# Shaping an antibody against a bacterial DUF4911 protein

The target, a bacterial DUF4911 domain-containing protein: MKEEQAKPVEIWVLCKVEKPLIFFLRYTLESHEGLAVPTTLPGGEGLVRIYTEEGRRKELEELLEALKKEIGLDILEWGSW

The starting antibody Fv: VH: QVQLVQSGAEVKKPGSSVKVSCKASGGTFSVLPLSWVRQAPGQGLEWMGWIIPFSGETNYAQKFQGRVIITADESSNTAYMELNSLKSEDTAVYYCAKEIYKRIKVSGSSTLVISVIWGQGTMVTVSS VL: DIVLTQTPLSLPVSLGDQASISCRSSQSVDESDGYNFFHWYLQKPGQSPKLLIYKISNRASGVPDRFSGSGSGTDFTLKISRVEAEDLGVYFCSQDNFPEGTTFGAGTKLELK

Modelled complex:
């Protein structure tokens, strides 16, 4: 009998920050264990795609709203796999 | 428009501890580091450490490691610096300070503007 | 640890003089490689330091254009084209090197002859 395994629902958010603050954004996200995985997009002007699970979306949104206020982060687009 | 307001002056005996508060108003207490910096009379500025209030993460200057404890209470927008085992050499004005970043956007481009907000300072005098 | 060396430590001037203050870092400032910022502050007697120049050469809000910052790598300079009475005080350079911390220069006292 074949049992179907549930997969975690992975989502992402595309953000933009000023280039000098990319390191700080990545540091902040990586310091919240298991919350998110940031990927800096090549050729972009401060574009960072951030991956998380759907169950962690609210926690990530809270952090991103604080970053928006404090470092001028733009939240551009949410998506899913 | 963020302001940092510190607790009042203190006079302490050697071997005791001091805890200085720094309350933020007019803005969010924050994902950015808040630093403590001291200045002995007639001397330069000496960085003691920072805290990221949102996570509670700290980093201390080597000179103060083991004597300084920096904490934050996010619900009251207040950070604290506690310095233990006080000596006369710890007589100084203690400041909290925070960098503020603004992104100024003009027609599809943007620029980063930095401000630094300092508290008014707290004089701590250590004398026998 | 990063060391910032300011010269001179005392700079006597007459009003209207040009003034120049140097700061040398033991570790290069590379703004493209992280949160590594170089700033200048002015501190007047009895006051908290005030940001004067951020990121090497950018004037903070309200700072007059007679102030200019320059430099790269390990060598940085603050210039005042014509000193006014309100410019008197102690100037500090700083280097932020997140997450490691902040270093300050020892200060340069700009004072009347």
């Amino acid at each position: 009998m074949k049992e179907e395994q549930a997969k975690p629902v992975e989502i992402w958010v595309l953000c933009k920050v000023e280039k000098p603050l990319i390191f700080f954004l990545r540091y902040t996200l990586e310091s919240h264990e298991g919350l998110a995985v940031p990927t800096t997009l090549p050729g972009g002007e401060g574009l960072v795609r951030i991956y998380t699970e759907e169950g962690r979306r609210k926690e990530l949104e809270e952090l991103l709203e604080a970053l928006k206020k404090e470092i001028g982060l733009d939240i551009l687009e949410w998506g899913s796999w | 428009q963020v302001q940092l307001v510190q607790s009042g002056a203190e006079v302490k005996k050697p071997g005791s501890s001091v805890k200085v508060s720094c309350k933020a108003s007019g803005g969010t207490f924050s994902v950015l580091p808040l630093s403590w910096v001291r200045q002995a009379p007639g001397q330069g500025l000496e960085w003691m450490g920072w805290i990221i209030p949102f996570s509670g993460e700290t980093n201390y200057a080597q000179k103060f490691q083991g004597r300084v404890i920096i904490t934050a209470d996010e619900s009251s927008n207040t950070a604290y610096m506690e310095l233990n085992s006080l000596k006369s050499e710890d007589t100084a004005v203690y400041y909290c300070a925070k960098e503020i970043y603004k992104r100024i956007k003009v027609s599809g481009s943007s620029t980063l503007v930095i401000s630094v907000i300092w508290g008014q300072g707290t004089m701590v005098t250590v004398s026998s | 640890d990063i060391v910032l060396t300011q010269t001179p430590l005392s700079l006597p001037v007459s009003l209207g003089d040009q003034a120049s203050i140097s700061c040398r870092s033991s570790q290069s400032v590379d703004e493209s490689d992280g949160y590594n910022f170089f700033h200048w502050y002015l501190q007047k007697p009895g006051q908290s330091p005030k940001l004067l120049i951020y990121k090497i050469s950018n004037r903070a809000s309200g700072v007059p254009d007679r102030f200019s910052g320059s430099g790269s790598g390990t060598d940085f300079t603050l210039k005042i084209s014509r000193v006014e009475a309100e410019d008197l005080g102690v100037y500090f350079c700083s280097q932020d090197n997140f997450p490691e911390g902040t270093t300050f220069g020892a200060g340069t006292k700009l004072e009347l002859k």

The target site is mostly helical. Its hydrophobic residues include Pro20, Leu21, Phe23, Phe24, Tyr27 and Ile71, and its charged ones include Glu18, Lys19, Glu70 and Asp74.

Antibody residues are labelled heavy or light and numbered sequentially along each chain. Each candidate makes replacements in the incumbent, the best design so far. All structures and binding effects come from computer models, not measurements.

## 1. Heavy 32

Q: What does asparagine in place of heavy Leu32 do?

A: The candidate is predicted to bind more tightly and becomes the incumbent. In CDR-H1, leucine rests against target Phe24, Glu70 and Ile71. Asparagine keeps only Glu70 but adds hydrogen bonds to it, while heavy Val31 and Tyr101 gain backbone hydrogen bonds. This polar network plausibly outweighs the lost packing.

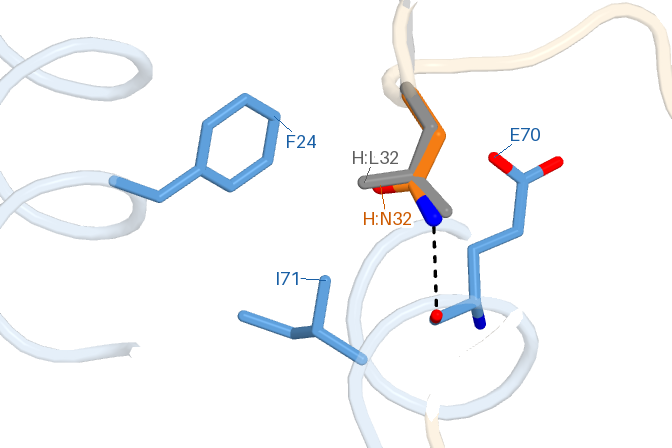
Asparagine (orange) in place of heavy Leu32 (gray), with target Phe24, Glu70 and Ile71 (blue). The close-ups each come from a single predicted structure, whose polar contacts are dashed; the text goes by what most predictions agree on, which may be fewer bonds.

## 2. Heavy 54, light 98

Q: What about aspartate in place of heavy Phe54 and tryptophan in place of light Phe98?

A: Predicted binding is much weaker, so the incumbent stays. Heavy Phe54 touches target His32, and light Phe98 meets target Phe23, Phe24 and Tyr27. No reliable pose emerges, leaving the added charge and the bulkier ring both suspect.

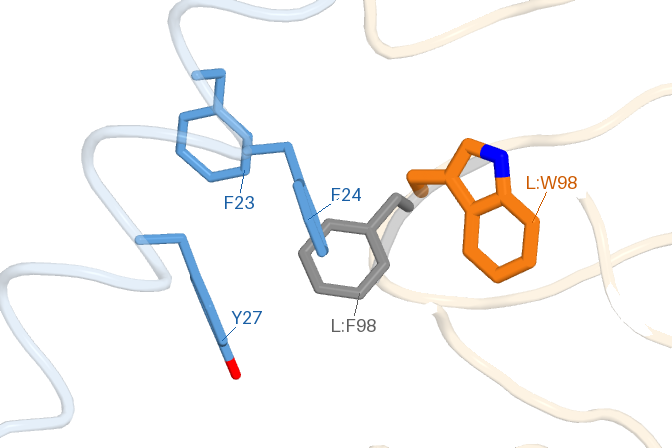
Tryptophan in place of light Phe98, overlaid on the earlier pose beside target Phe23, Phe24 and Tyr27.

## 3. Heavy 103

Q: How does glutamine in place of heavy Arg103 fare?

A: It is predicted to bind much more weakly and is dropped. This CDR-H3 arginine forms salt bridges with target Glu18 and Asp74, despite sitting near the target's positive Lys16. Neutral glutamine touches Glu18 and hydrogen-bonds to Asp74, apparently a poor substitute here.

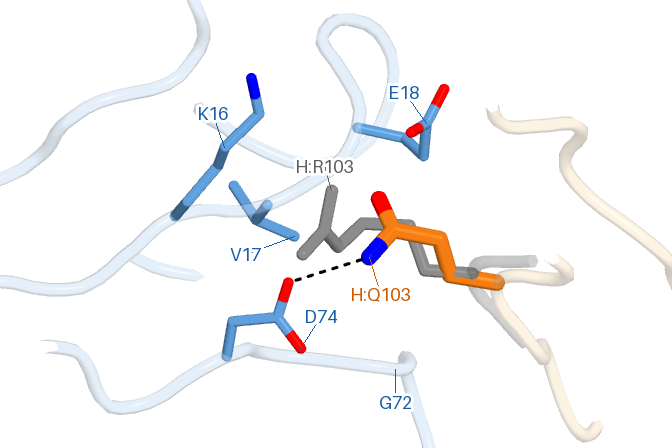
Glutamine in place of heavy Arg103, with target Lys16, Glu18 and Asp74.

## 4. Heavy 103 and 111, light 35

Q: What follows from leucine in place of heavy Arg103, lysine in place of heavy Thr111 and phenylalanine in place of light Tyr35?

A: The incumbent holds, as this candidate is predicted to bind much more weakly. Leucine cannot form arginine's salt bridges, and phenylalanine lacks the hydroxyl that bonds to target Phe24's backbone. The original threonine only grazes target Glu18. With the pose uncertain, so is the cause.

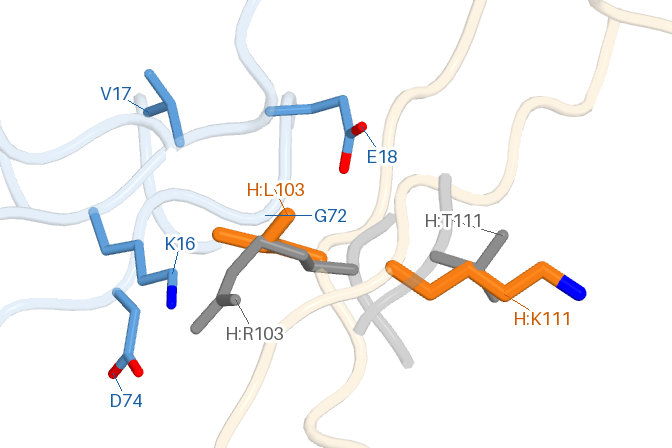
Leucine and lysine in place of heavy Arg103 and Thr111, with target Glu18 and Asp74.

## 5. Heavy 103

Q: And tryptophan's smaller aromatic relative, tyrosine, in place of heavy Arg103?

A: Much weaker binding is predicted, and arginine stays. Losing the positive charge beside target Glu18 and Asp74 may be responsible, though there is no dependable pose to check.

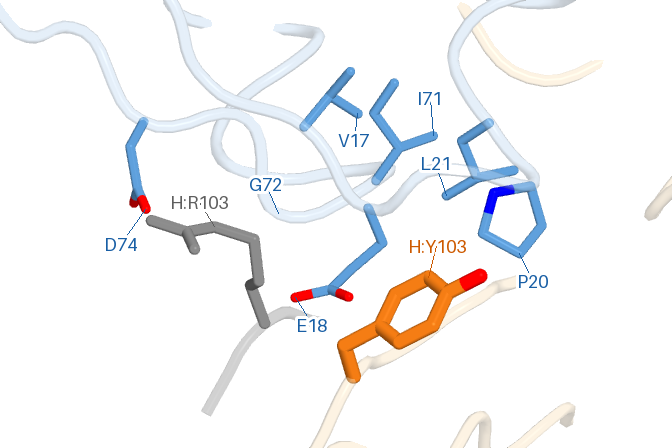
Tyrosine in place of heavy Arg103, with target Glu18, Leu21 and Asp74.

## 6. Light 34 and 35

Q: What about arginine in place of light Gly34 and tryptophan in place of light Tyr35?

A: This CDR-L1 pair is predicted to bind more tightly, and both carry forward. Like glycine, arginine barely reaches the target. Tryptophan keeps the backbone bond to target Pro20 and the packing on Leu21 and Phe24, but loses tyrosine's other contacts. Nearby, light Asp33 gains a salt bridge to target Lys19. That bridge or the broader ring may help, but neither replacement is tested alone.

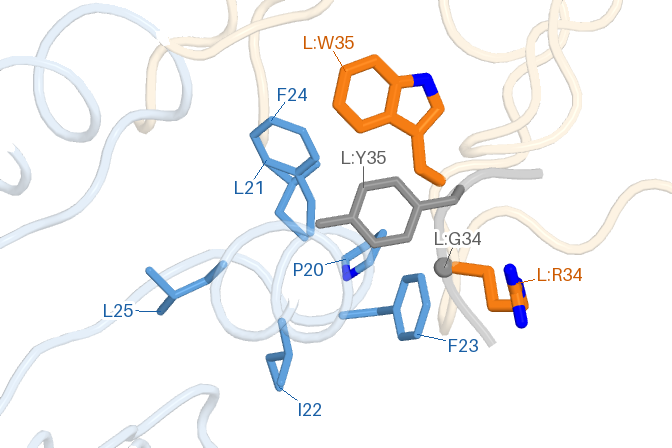
Arginine and tryptophan in place of light Gly34 and Tyr35, with target Pro20, Leu21 and Phe24.

## 7. Heavy 28

Q: What does tryptophan in place of heavy Thr28 do?

A: Predicted binding is essentially unchanged, so threonine remains. It touches target Lys69 and hydrogen-bonds to Glu70, whereas tryptophan lies against both. The extra packing seems to offset the lost bond.

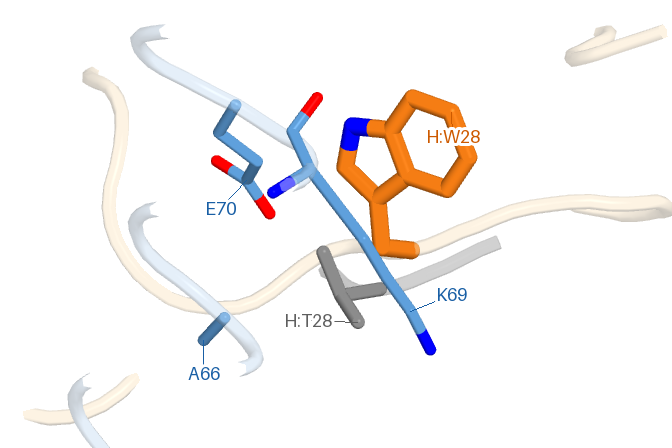
Tryptophan in place of heavy Thr28, with target Lys69 and Glu70.

## 8. Heavy 28, light 33 and 34

Q: How do aspartate in place of heavy Thr28, glycine in place of light Asp33 and lysine in place of light Arg34 fare?

A: The candidate is predicted to bind much more weakly and is set aside. Its pose is unresolved, but glycine cannot keep the salt bridge to target Lys19, and the new aspartate could repel target Glu70. Lysine preserves the charge at a marginal contact.

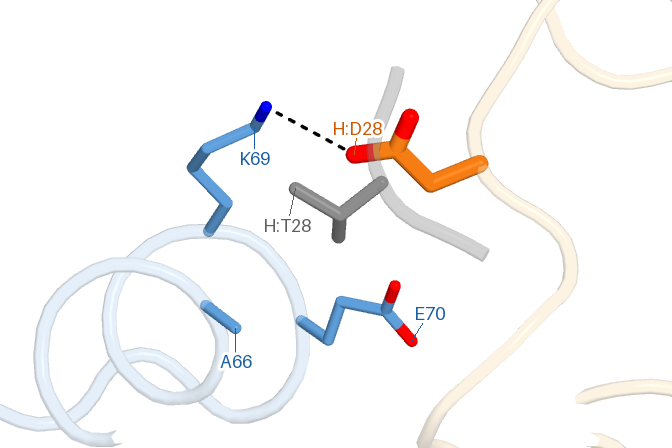
Aspartate in place of heavy Thr28, with target Lys69 and Glu70.

## 9. Heavy 33 and 98, light 98

Q: What happens with methionine in place of heavy Pro33, glutamate in place of heavy Lys98 and leucine in place of light Phe98?

A: Predicted binding weakens sharply, and none is kept. Proline and phenylalanine both contact target Phe24, while lysine pairs with target Glu70. Charge reversal and disturbed aromatic packing are plausible costs, though no trustworthy pose confirms either.

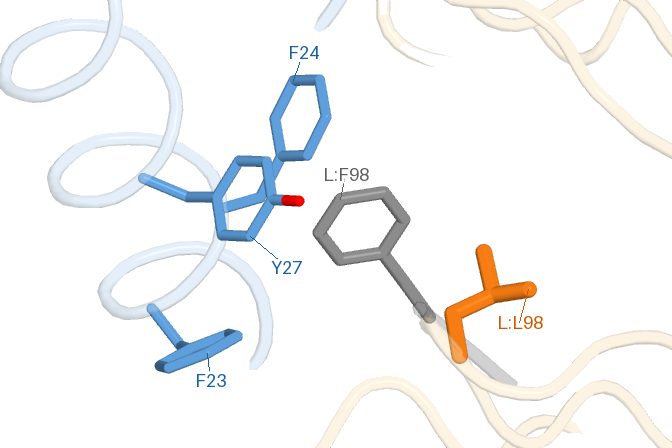
Leucine in place of light Phe98, overlaid on the earlier pose beside target Phe23, Phe24 and Tyr27.

## 10. Heavy 31, 100 and 112

Q: What about leucine in place of heavy Val31, methionine in place of heavy Ile100 and isoleucine in place of heavy Leu112?

A: This candidate is predicted to bind more weakly, leaving the incumbent standing. All three positions keep their partners, and the new leucine also reaches target Leu63. However, heavy Phe29 loses its backbone hydrogen bond to target Glu70, which may matter more than the added packing.

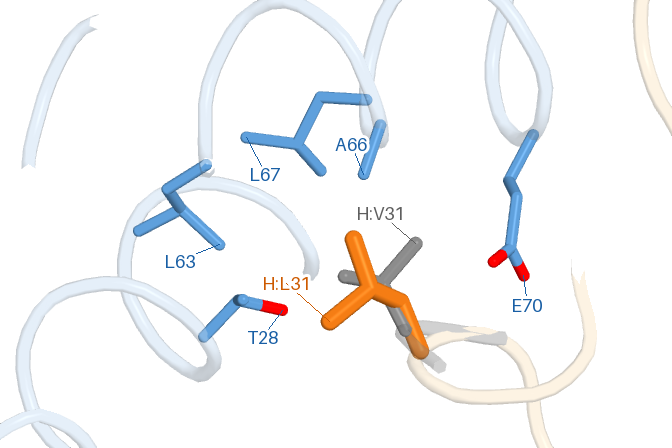
Leucine in place of heavy Val31, with target Leu63, Leu67 and Glu70.

## 11. Heavy 54 and 101

Q: What do serine in place of heavy Phe54 and lysine in place of heavy Tyr101 do?

A: The pair is predicted to bind much more weakly and is discarded. Phenylalanine leans on target Thr28 and His32, and tyrosine on target Leu21 and Ile71. Small or charged side chains probably cover these surfaces poorly, although the candidate cannot be placed reliably.

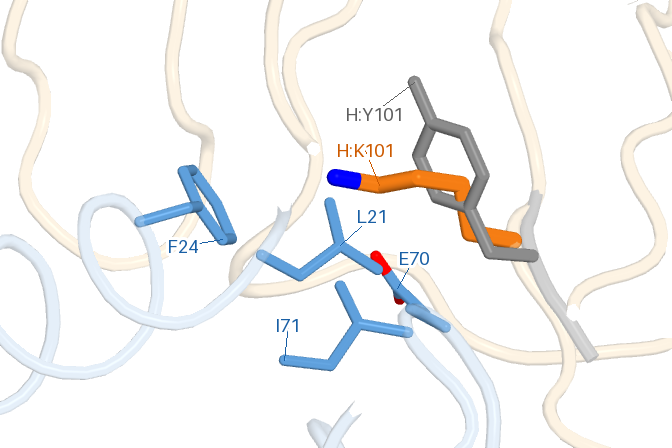
Lysine in place of heavy Tyr101, overlaid on the earlier pose beside target Leu21 and Ile71.

## 12. Heavy 32, light 31 and 34

Q: What comes of lysine in place of heavy Asn32, tryptophan in place of light Glu31 and phenylalanine in place of light Arg34?

A: Binding is predicted to be far weaker, so the incumbent stays. Lysine reaches target Phe24 and Ile71 but gives up asparagine's bond to the Glu70 backbone. Neither new ring finds much to touch. Heavy Phe29's hydrogen bond and light Asp33's salt bridge also disappear, suggesting that lost polar contacts are the cost.

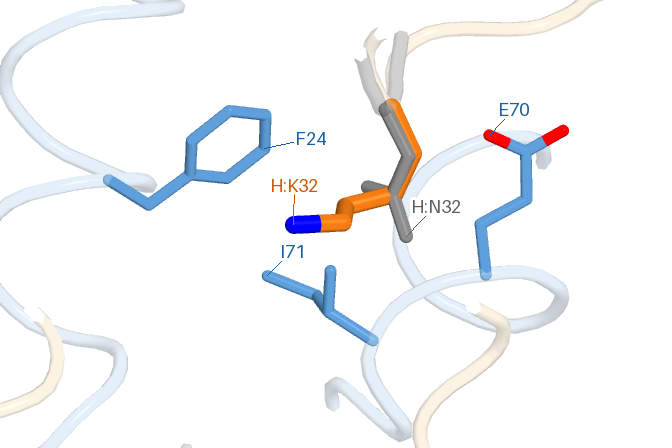
Lysine in place of heavy Asn32, with target Phe24, Glu70 and Ile71.

## 13. Heavy 103

Q: How does serine in place of heavy Arg103 fare?

A: It is predicted to bind much more weakly, and the incumbent holds. Serine still touches target Glu18, but the salt bridges to Glu18 and Asp74 vanish, apparently without compensation.

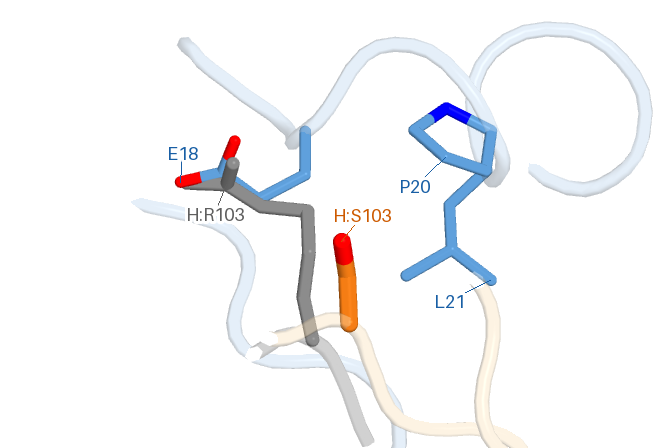
Serine in place of heavy Arg103, with the old binder overlaid on the new pose beside target Glu18, Pro20 and Leu21.

## 14. Heavy 54, 101 and 103

Q: What happens with leucine in place of heavy Phe54, phenylalanine in place of heavy Tyr101 and serine in place of heavy Arg103?

A: The combination is predicted to bind more tightly and becomes the incumbent. Leucine only brushes target His32 and Leu63. Phenylalanine retains tyrosine's backbone bonds and its packing on target Leu21 and Ile71. Serine loses the salt bridges but now hydrogen-bonds to target Glu18, and light Phe37 gains contact with target Leu21.

Serine alone also removes the charge near target Lys16, so that relief cannot be the whole story. The accompanying replacements seem to matter, but the contacts do not fully explain the reversal.

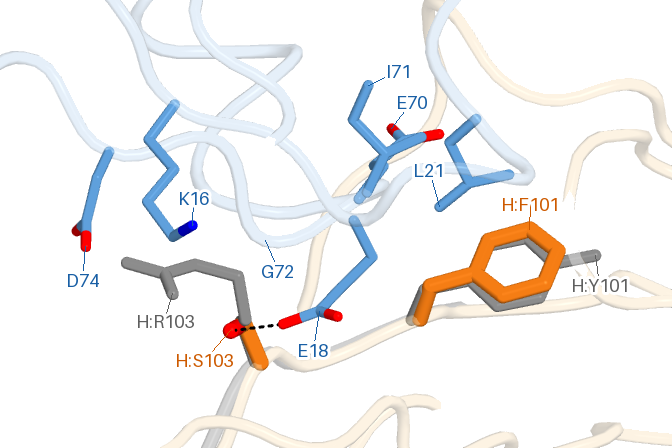
Phenylalanine and serine in place of heavy Tyr101 and Arg103, with target Glu18, Leu21 and Ile71.

## 15. Light 33

Q: What does arginine in place of light Asp33 do?

A: The candidate is predicted to bind far more weakly, so aspartate stays. Its salt bridge to target Lys19 gives way to glancing contact with Lys19 and Pro20, consistent with trading attraction for repulsion.

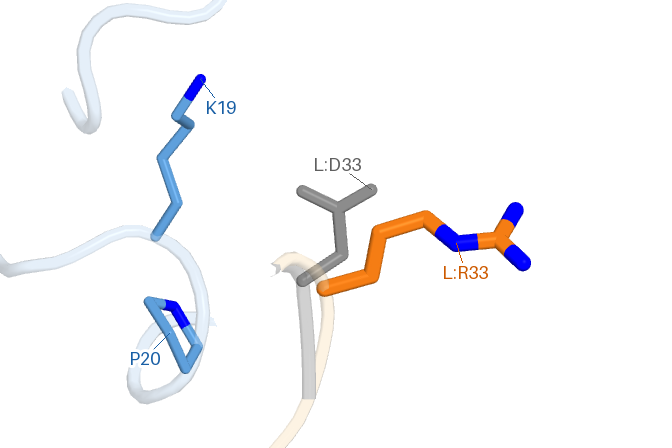
Arginine in place of light Asp33, with target Lys19 and Pro20.

## What this target wants

Candidate 14 is the best design, predicted to bind much more tightly than the start. It carries heavy Asn32, Leu54, Phe101 and Ser103, plus light Arg34 and Trp35.

Its sequence: VH: QVQLVQSGAEVKKPGSSVKVSCKASGGTFSVNPLSWVRQAPGQGLEWMGWIIPLSGETNYAQKFQGRVIITADESSNTAYMELNSLKSEDTAVYYCAKEIFKSIKVSGSSTLVISVIWGQGTMVTVSS VL: DIVLTQTPLSLPVSLGDQASISCRSSQSVDESDRWNFFHWYLQKPGQSPKLLIYKISNRASGVPDRFSGSGSGTDFTLKISRVEAEDLGVYFCSQDNFPEGTTFGAGTKLELK

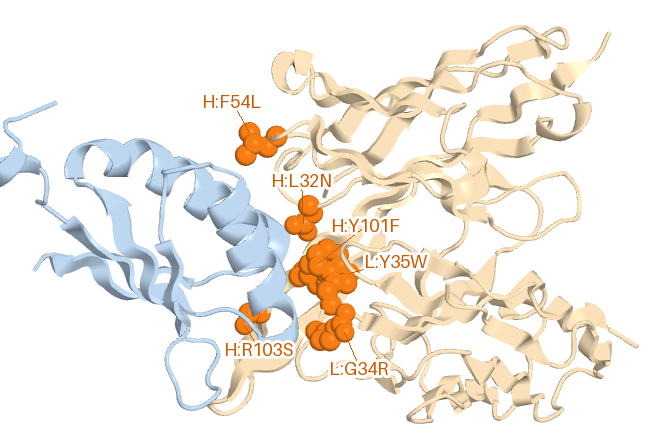
The final complex, with the target pale blue, the binder pale orange and changed side chains as orange spheres.

The predictions favor surrounding target Glu70 with polar partners: CDR-H1 hydrogen bonds, notably from asparagine at heavy 32, and lysine at heavy 98. They also favor an acid at light 33, facing target Lys19. Aromatic rings at heavy 101, light 35 and light 98 cover the hydrophobic patch, though none is tested in isolation.

Heavy 103 depends on context: arginine beats every lone replacement tried, yet serine works alongside heavy Leu54 and Phe101. The predictions argue against reversing salt-bridge charges, putting charge on the hydrophobic patch, or giving up backbone hydrogen bonds around target Glu70 for extra packing.